# Side-chain swaps in a minibinder against a DC1 domain-containing protein

The target was a DC1 domain-containing protein from Brassicaceae.

Target sequence: MRDEVRSIPSQTSPPVDVECLNTHEHQLHLVPRLIDFTCNACGTQGNRNPYFCLPCNFMIHRECIDLPRVININRHDHLISYTPRLGHGEWKCRVFRKKVEGFYGAYSCSKCATFAVHARCATRTGVWDMVEREGTPEEEEIVP

Starting binder: SIVMEIVKLADEFMKVLDKYEKKGESPELIEEMKDLLQAINHGIMKKWGEDNKEINDVMDEIVDVLDGPPGVPLDFEKARKLLEKLKKVVKENQ

In silico complex, binder last:
Amino acid sequence: MRDEVRSIPSQTSPPVDVECLNTHEHQLHLVPRLIDFTCNACGTQGNRNPYFCLPCNFMIHRECIDLPRVININRHDHLISYTPRLGHGEWKCRVFRKKVEGFYGAYSCSKCATFAVHARCATRTGVWDMVEREGTPEEEEIVP
Amino acid sequence: SIVMEIVKLADEFMKVLDKYEKKGESPELIEEMKDLLQAINHGIMKKWGEDNKEINDVMDEIVDVLDGPPGVPLDFEKARKLLEKLKKVVKENQ
Repeated sequence: MRDEVRSIPSQTSPPVDVECLNTHEHQLHLVPRLIDFTCNACGTQGNRNPYFCLPCNFMIHRECIDLPRVININRHDHLISYTPRLGHGEWKCRVFRKKVEGFYGAYSCSKCATFAVHARCATRTGVWDMVEREGTPEEEEIVP
Repeated sequence: SIVMEIVKLADEFMKVLDKYEKKGESPELIEEMKDLLQAINHGIMKKWGEDNKEINDVMDEIVDVLDGPPGVPLDFEKARKLLEKLKKVVKENQ
């Protein structure tokens, strides 16, 4: 059945080494194991195949490698942008109503200092239109 | 109306809870529950925002029951009661 010596590289295998767009500055390496972890990029749990940066002890979901930088969601009137570390504060996710931990990445708003959404909540179908915006910050809403 | 839509979503949620209770957890049911929760929350935020304490307290309780501590099983009866309460309070606050 297999008719050639040049096998297709591991079929549909996830990449072993990756560069993140916005979530981490170092290369990450796939750990192909069942491992329970808290994702540093989004703050939610994972249970397998994290991407790991040993020097930083930084571990993320595969899905978080390419989290978009600037998006529009149907819960907010301004563009929101990904930050790898939300920082000090008390935030409640506008989408899911649970606390957003400042230690992990999230989406925030440059015009609304207390606005935050979990990265995985902001990028859900039905919330995000699946279009990454260019990220130029020039769209100030005109006050009516 | 936004109130009618929230009521429909809450009824749909109760049907999903029935399936979950009878068949057990599945990834599809979990995702459907998350979709319904975020849609209900969207309606609440669109019509009342954070200003209506009664409605927001009920919604916070619903989220707490559905996304509770690890190892604590879902309390289906409490979830149903809270969803019925949600339907009542949104109608009363139209």

All structures were computed, and every call on whether a swap helped, hurt or preserved binding was a prediction, not a measurement.

## Helices 2 and 3 and the adjoining loops

The first variant combined Glu31→Gln, Asp64→Tyr and Asp67→Asn. Glu31, on the binder's helix 2, had a salt bridge to target Arg124, while Asp64 on helix 3 paired with target Lys98 and loop residue Asp67 rested against that lysine. The set was predicted to weaken binding greatly, and no reliable complex emerged. Removing so much negative charge opposite basic residues was a plausible cause.

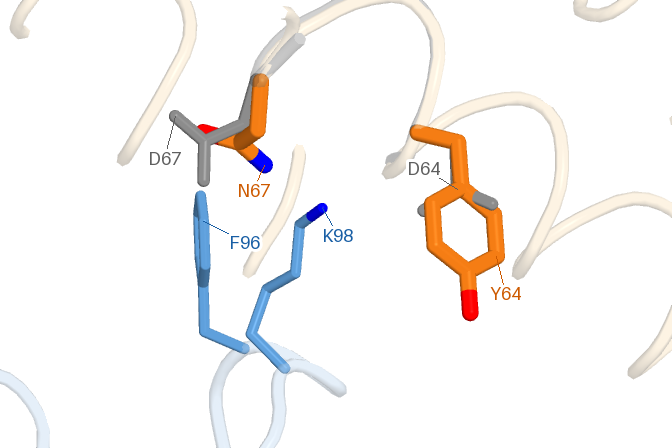
Asp67→Asn and Asp64→Tyr overlaid on the earlier pose near target Phe96 and Lys98, with old side chains gray, new ones orange and target residues blue. The close-ups each come from a single predicted structure, whose polar contacts are dashed; the discussion ignores those that don't recur across predictions.

Next came Asn41→Val, Val63→Tyr and Asp67→Trp. Asn41, on helix 2, hydrogen-bonded to target Arg97 and the backbone of target Arg94 and Val95. Val63 touched target Arg97 and Lys98, and Asp67 touched the latter. This variant was predicted to bind far worse, with its placement uncertain. Valine cannot make side-chain hydrogen bonds, and the aromatics may have been too bulky.

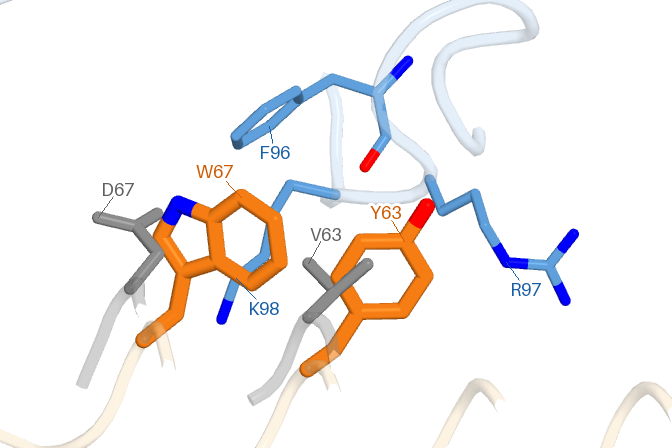
Asp67→Trp and Val63→Tyr on the earlier pose, beside target Phe96, Arg97 and Lys98.

Asn41→Gln and His42→Trp altered that same asparagine and its neighbor, which lay against target Asn74 and Arg75 and hydrogen-bonded to the Asn74 backbone. The pair was computed to be strongly unfavorable, leaving no trustworthy pose. Glutamine keeps the amide but extends it, so exact reach may have mattered, although the larger tryptophan could equally have been responsible.

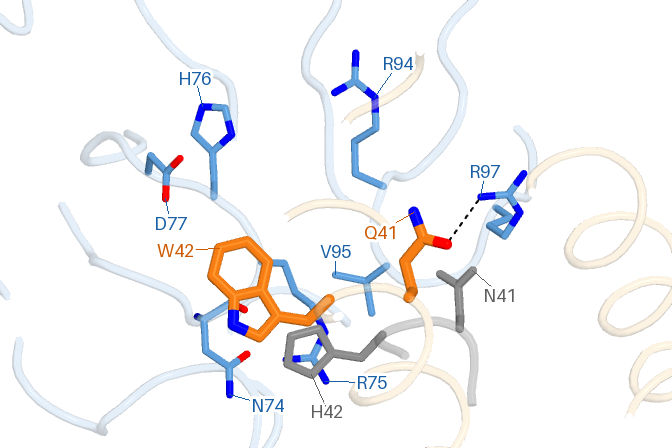
His42→Trp and Asn41→Gln near target Asn74, Arg75, Arg94, Val95 and Arg97.

Leu37→Met, on helix 2, was paired with Asp67→Asn. The old residues leaned on target Phe96 and Lys98, respectively. Predicted binding weakened sharply, and the model could not settle the binder in place. The original contacts did not readily explain so large an effect from such conservative swaps.

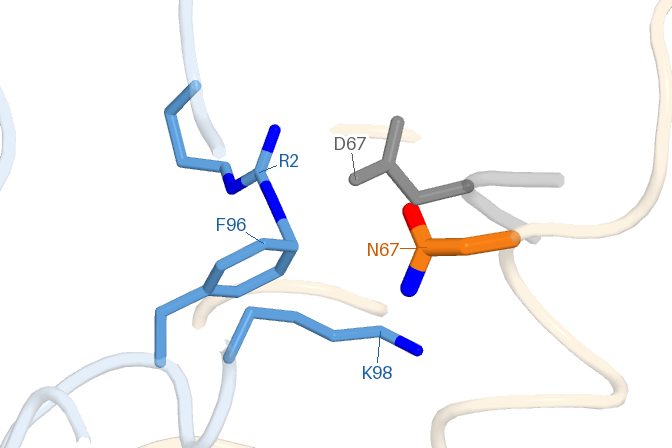
Asp67→Asn with target Arg2, Phe96 and Lys98.

Glu31→Lys, Asp60→Asn and Asp64→Ser each replaced a salt-bridging acid. Glu31 had paired with target Arg124, Asp60 with target Lys92 and Arg97, and Asp64 with target Lys98. The result was predicted to bind much worse and had no dependable docking position. Making the binder more positive opposite a positive surface probably hurt.

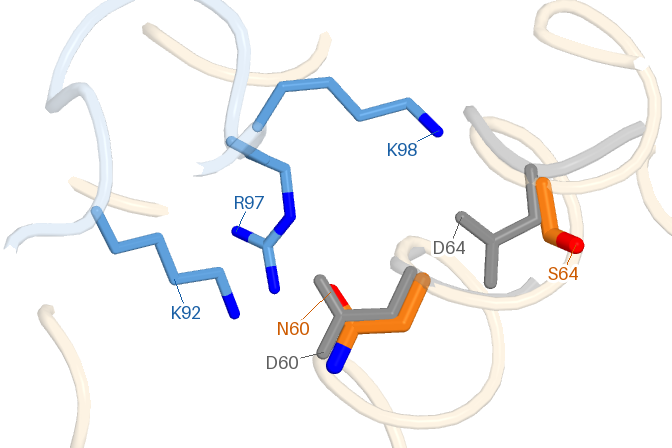
Asp60→Asn and Asp64→Ser superimposed on the earlier pose, with target Lys92, Arg97 and Lys98.

Another variant changed helix 2 through Lys34→Trp, Asn41→Leu and His42→Ser. Lys34 had sat against the like-charged target Arg124, while Asn41 and His42 bonded to the backbone of target loops. The combination was computed to be highly unfavorable, with no convincing arrangement of the chains. Any relief of charge repulsion was perhaps outweighed by losing those hydrogen bonds.

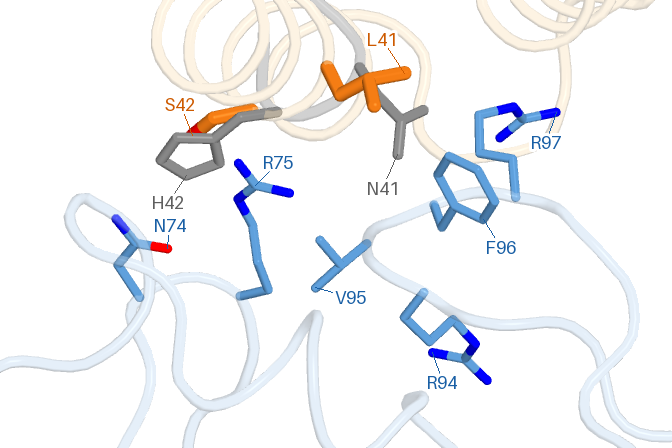
Asn41→Leu and His42→Ser among target Asn74, Arg75 and Arg94 through Arg97.

Asn56→Trp was tested alone on helix 3, where the asparagine held target Arg97 through both backbone and side-chain hydrogen bonds. It was predicted to weaken binding severely. No pose could be trusted, but an indole ring plausibly crowded the space the arginine needed.

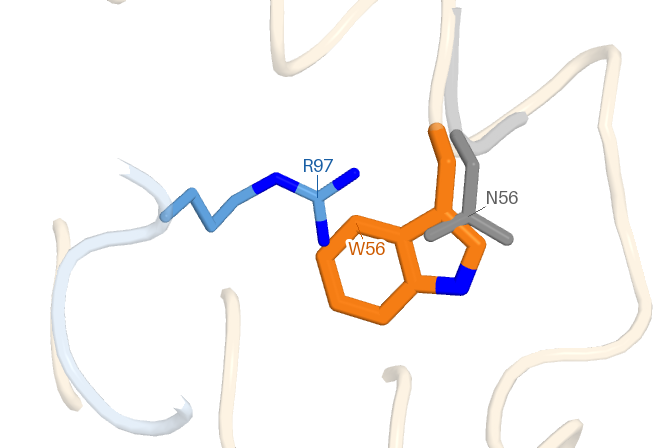
Asn56→Trp placed on the earlier pose next to target Arg97.

## Around target Arg94

Glu50→Ala trimmed a binder loop residue that only grazed target Arg94. The variant was predicted to bind worse, and its position on the target was uncertain. Such a faint contact explained little, though the acid may have supplied longer-range attraction.

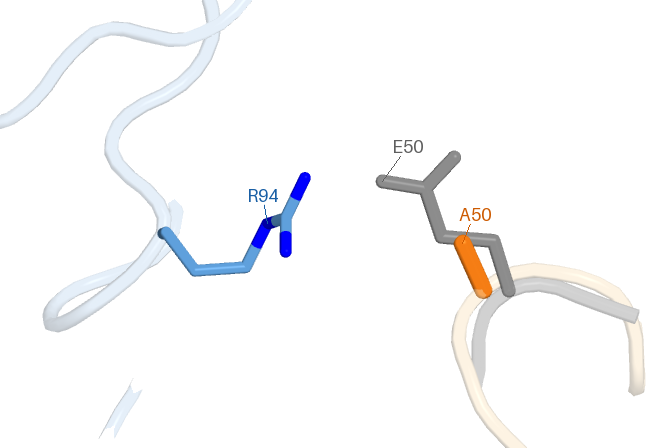
Glu50→Ala overlaid on the earlier pose near target Arg94.

Met45→Glu replaced a helix 2 residue that just brushed target Arg94 and Arg97. The swap was computed to be favorable and gave the best design so far. Glu45 lay against Arg94 and formed a salt bridge with it, although binder Asn41 lost its bond to the target Val95 backbone. Giving the arginine a close, oppositely charged partner likely accounted for the gain.

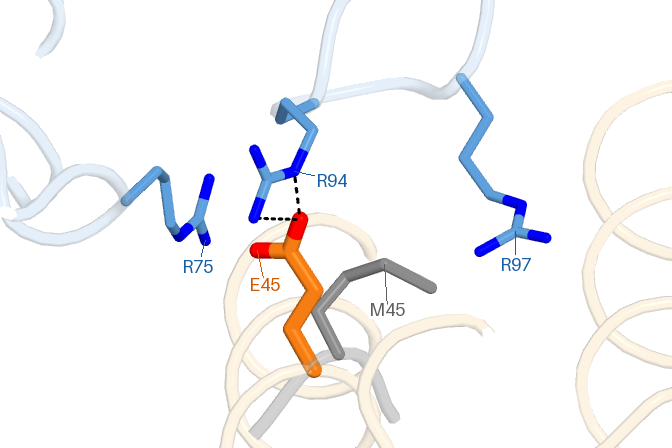
Met45→Glu with target Arg75, Arg94 and Arg97.

## Around target Phe96 and Arg97

With Glu45 carried forward, Gln38→Glu changed a helix 2 residue that touched target Phe96 and hydrogen-bonded to target Arg75 through its backbone and side chain. Binding was predicted to weaken greatly. Glu38 gained a salt bridge to target Arg124 and contact with target Val95, but lost the side-chain bond to Arg75. Both it and binder Lys34 left Phe96, which binder Asp67 now touched. Partly burying a carboxylate beside a valine may have cost more than the bridge returned.

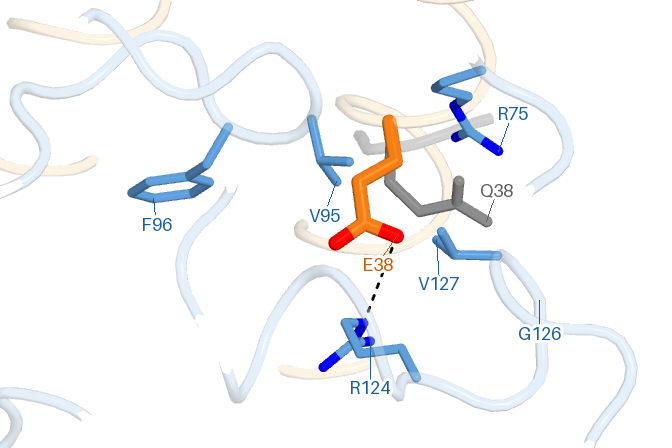
Gln38→Glu near target Arg75, Val95, Phe96 and Arg124.

Leu37→Phe and Asn56→Ala were then applied to the Glu45 design, in which Leu37 contacted target Phe96 and Asn56 hydrogen-bonded to target Arg97. The pair was predicted to strengthen binding and became the best design so far. Phe37 reached both Phe96 and Arg97, while Ala56 kept only the backbone bond. Binder Asn41 regained its bond to target Val95, binder Val63 met Phe96, and binder Lys34 moved off target Arg124. An aromatic ring suits both a phenyl group and an arginine's flat face, but neither swap was tested alone.

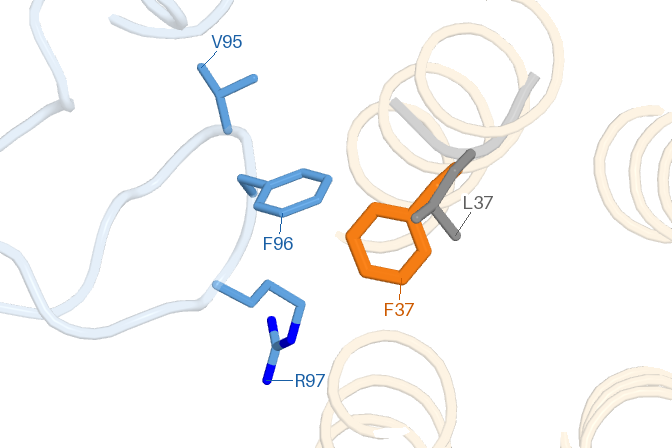
Leu37→Phe beside target Val95, Phe96 and Arg97.

Ala56→Glu revisited the position just changed, whose backbone bonded to target Arg97. This was computed to be unfavorable. Glu56 added a salt bridge to Arg97, but the binder's Asn41, Val63 and Asp64 lost their respective links to target Val95, Phe96 and Lys98, and Lys34 returned to target Arg124. The longer side chain seemed to gain its bridge at the expense of the surrounding fit.

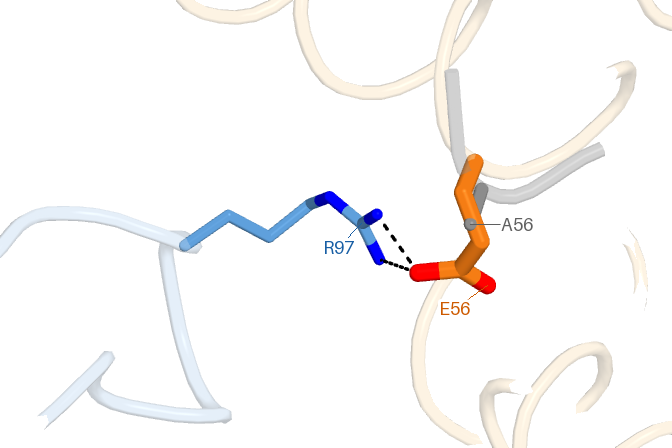
Ala56→Glu with target Arg97.

## The flanks of the interface

Val63→Phe and Gly68→Ser were made in the design holding Phe37, Glu45 and Ala56. Val63 nestled against target Phe96 and Lys98, whereas loop residue Gly68 had no consistent partner. The variant was predicted to bind far worse and could not be docked reliably. As with the earlier tyrosine, a ring at 63 may have been too large, though serine could also have distorted the loop.

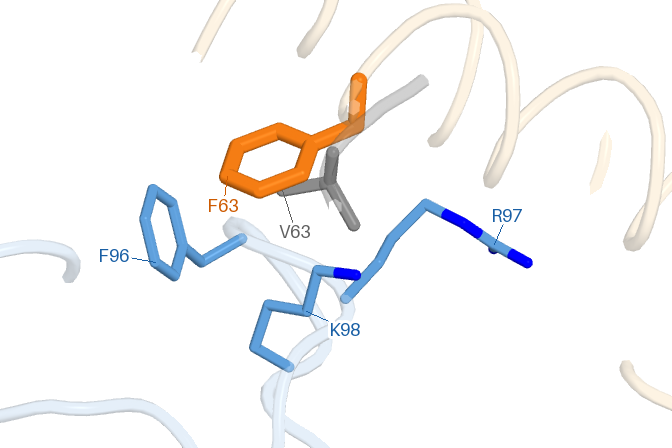
Val63→Phe near target Phe96, Arg97 and Lys98.

Asp35→Gly, on helix 2, came with Asp67→Asn. Asp35 had a salt bridge to target Arg124, and Asp67 touched target Phe96 and Lys98. Together they were predicted to weaken binding. Gly35 hardly reached Arg124, Asn67 retained only Lys98, and binder Asp64 lost its bridge to that lysine. Glycine may have loosened the helix, and every variant with Asn67 fared poorly, though always alongside other swaps.

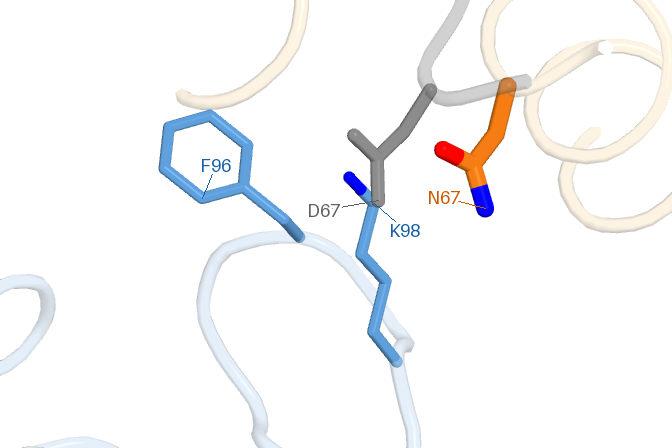
Asp67→Asn beside target Phe96 and Lys98.

Glu45→Lys, Glu50→Gln and Ala56→Ile followed. By now both glutamates formed salt bridges with target Arg94, and Ala56 still bonded to target Arg97 through its backbone. The set was computed to be very unfavorable, and no credible complex was found. Arg94 lost its acidic partners and would have faced a lysine, a likely source of repulsion, while isoleucine added bulk at 56.

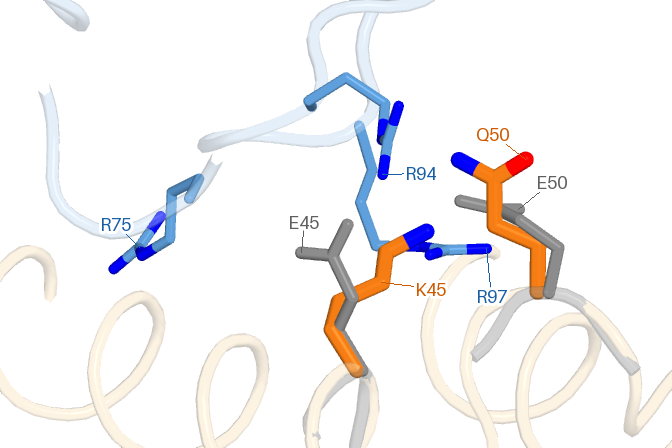
Glu45→Lys and Glu50→Gln on the earlier pose, with target Arg75, Arg94 and Arg97.

Asp64→Glu and Asp67→Leu altered the binder's salt bridge to target Lys98 and the loop residue touching target Phe96 and Lys98. This variant was predicted to bind worse. Glu64 found no stable partner, Leu67 kept the old contacts, and binder Asn41 lost its bond to target Val95. Leaving Lys98 without an acidic partner at either position was a possible cause.

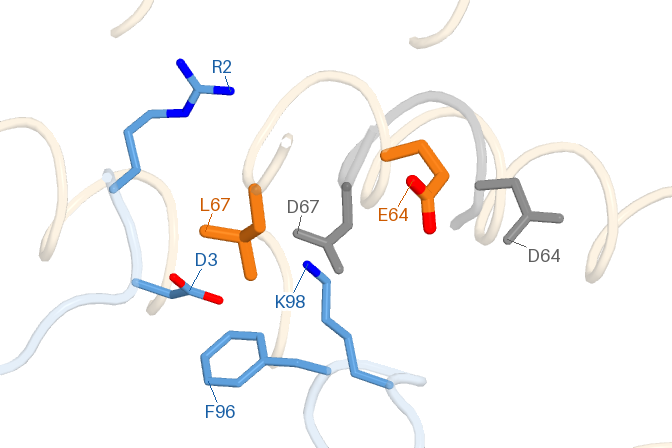
Asp67→Leu and Asp64→Glu with target Arg2, Asp3, Phe96 and Lys98.

## Facing target Arg75, Arg124 and Arg94

Asp35→Gln, Gln38→Met and Asp64→Asn were introduced together. The aspartates had bridged to target Arg124 and Lys98, respectively, and Gln38 had bonded to target Arg75 and touched target Val127. The variant was predicted to bind better, making it the best design so far. Gln35 and Asn64 only skimmed their former partners, but Met38 kept the backbone bond to Arg75 and settled against target Val95, Phe96 and Arg124. Binder His42 gained a hydrogen bond to Arg75, and the backbone of binder Asp67 gained one to Lys98. Nonpolar contact may have outweighed the lost bridges, although the swaps shared the credit.

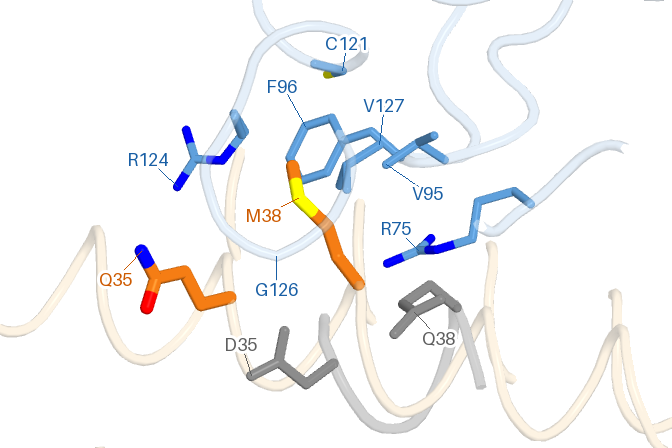
Gln38→Met and Asp35→Gln near target Arg75, Val95, Phe96 and Arg124.

On that background, Met38→Glu replaced the side chain lying against target Val95, Phe96 and Arg124. The swap was computed to be strongly unfavorable. Glutamate again bridged to Arg124 and lost Phe96, and binder His42 lost its hydrogen bond to target Arg75. Since both glutamine and methionine outperformed it, this site appeared to need an uncharged residue able to lie against nonpolar groups.

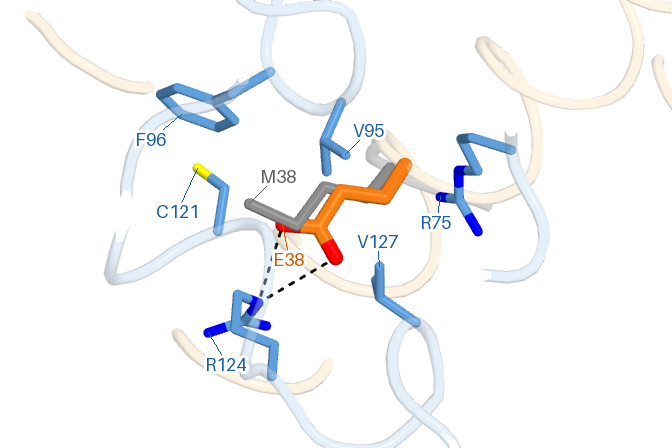
Met38→Glu with target Arg75, Val95, Phe96 and Arg124.

Glu50→Ala was tried in the Met38 design, where Glu50 had a salt bridge to target Arg94. Predicted binding was essentially unchanged, and the swap was not carried forward. Ala50 made no lasting contact. Glu45 may have satisfied Arg94 by itself, which would explain why the same swap hurt when position 45 was still methionine.

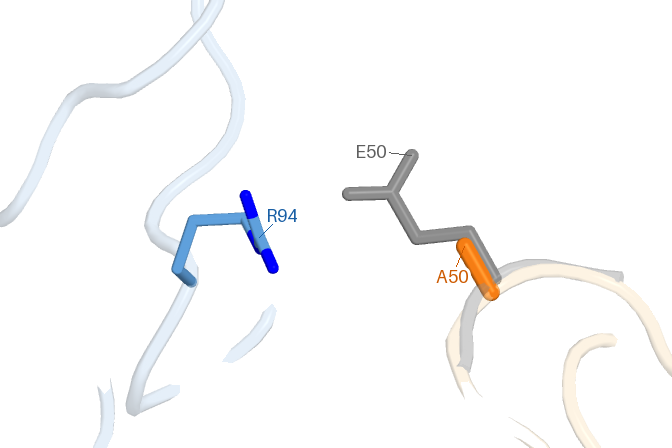
Glu50→Ala beside target Arg94.

## What the predictions favored against this target

The best design overall carried Asp35→Gln, Leu37→Phe, Gln38→Met, Met45→Glu, Asn56→Ala and Asp64→Asn. It was predicted to bind far better than the starting binder, with a confidently modelled interface.

Final binder: SIVMEIVKLADEFMKVLDKYEKKGESPELIEEMKQLFMAINHGIEKKWGEDNKEIADVMDEIVNVLDGPPGVPLDFEKARKLLEKLKKVVKENQ

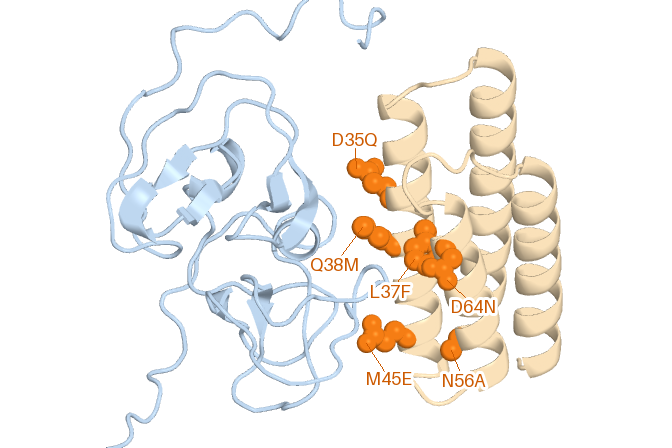
The final complex, with the target pale blue, the binder pale orange and side chains differing from the start as orange spheres.

The predictions favored a nonpolar center bordered by acids. On the binder, Phe37, Met38 and a compact Val63 surrounded target Phe96, and Met59 lay against target Arg97. Asn41 and His42 hydrogen-bonded to the target's loop backbone, and all variants replacing them fared badly, though none changed either alone.

Among the binder's acids, Glu45 opposite target Arg94 had the clearest support, with Glu50 dispensable in the final design. Glu31 paired with target Arg124, Asp60 with target Lys92 and Arg97, and Asp67 with target Lys98. Positions 35 and 64 could be neutral amides, at least alongside Met38.

The predictions argued against bulk at 56 and, less directly, against aromatics at 63 and lysine at 31 or 45. Above all, they did not reward every salt bridge: glutamate at 38 or 56 reached a target arginine yet was computed to weaken binding, so acids were favored only where they left the central contacts intact.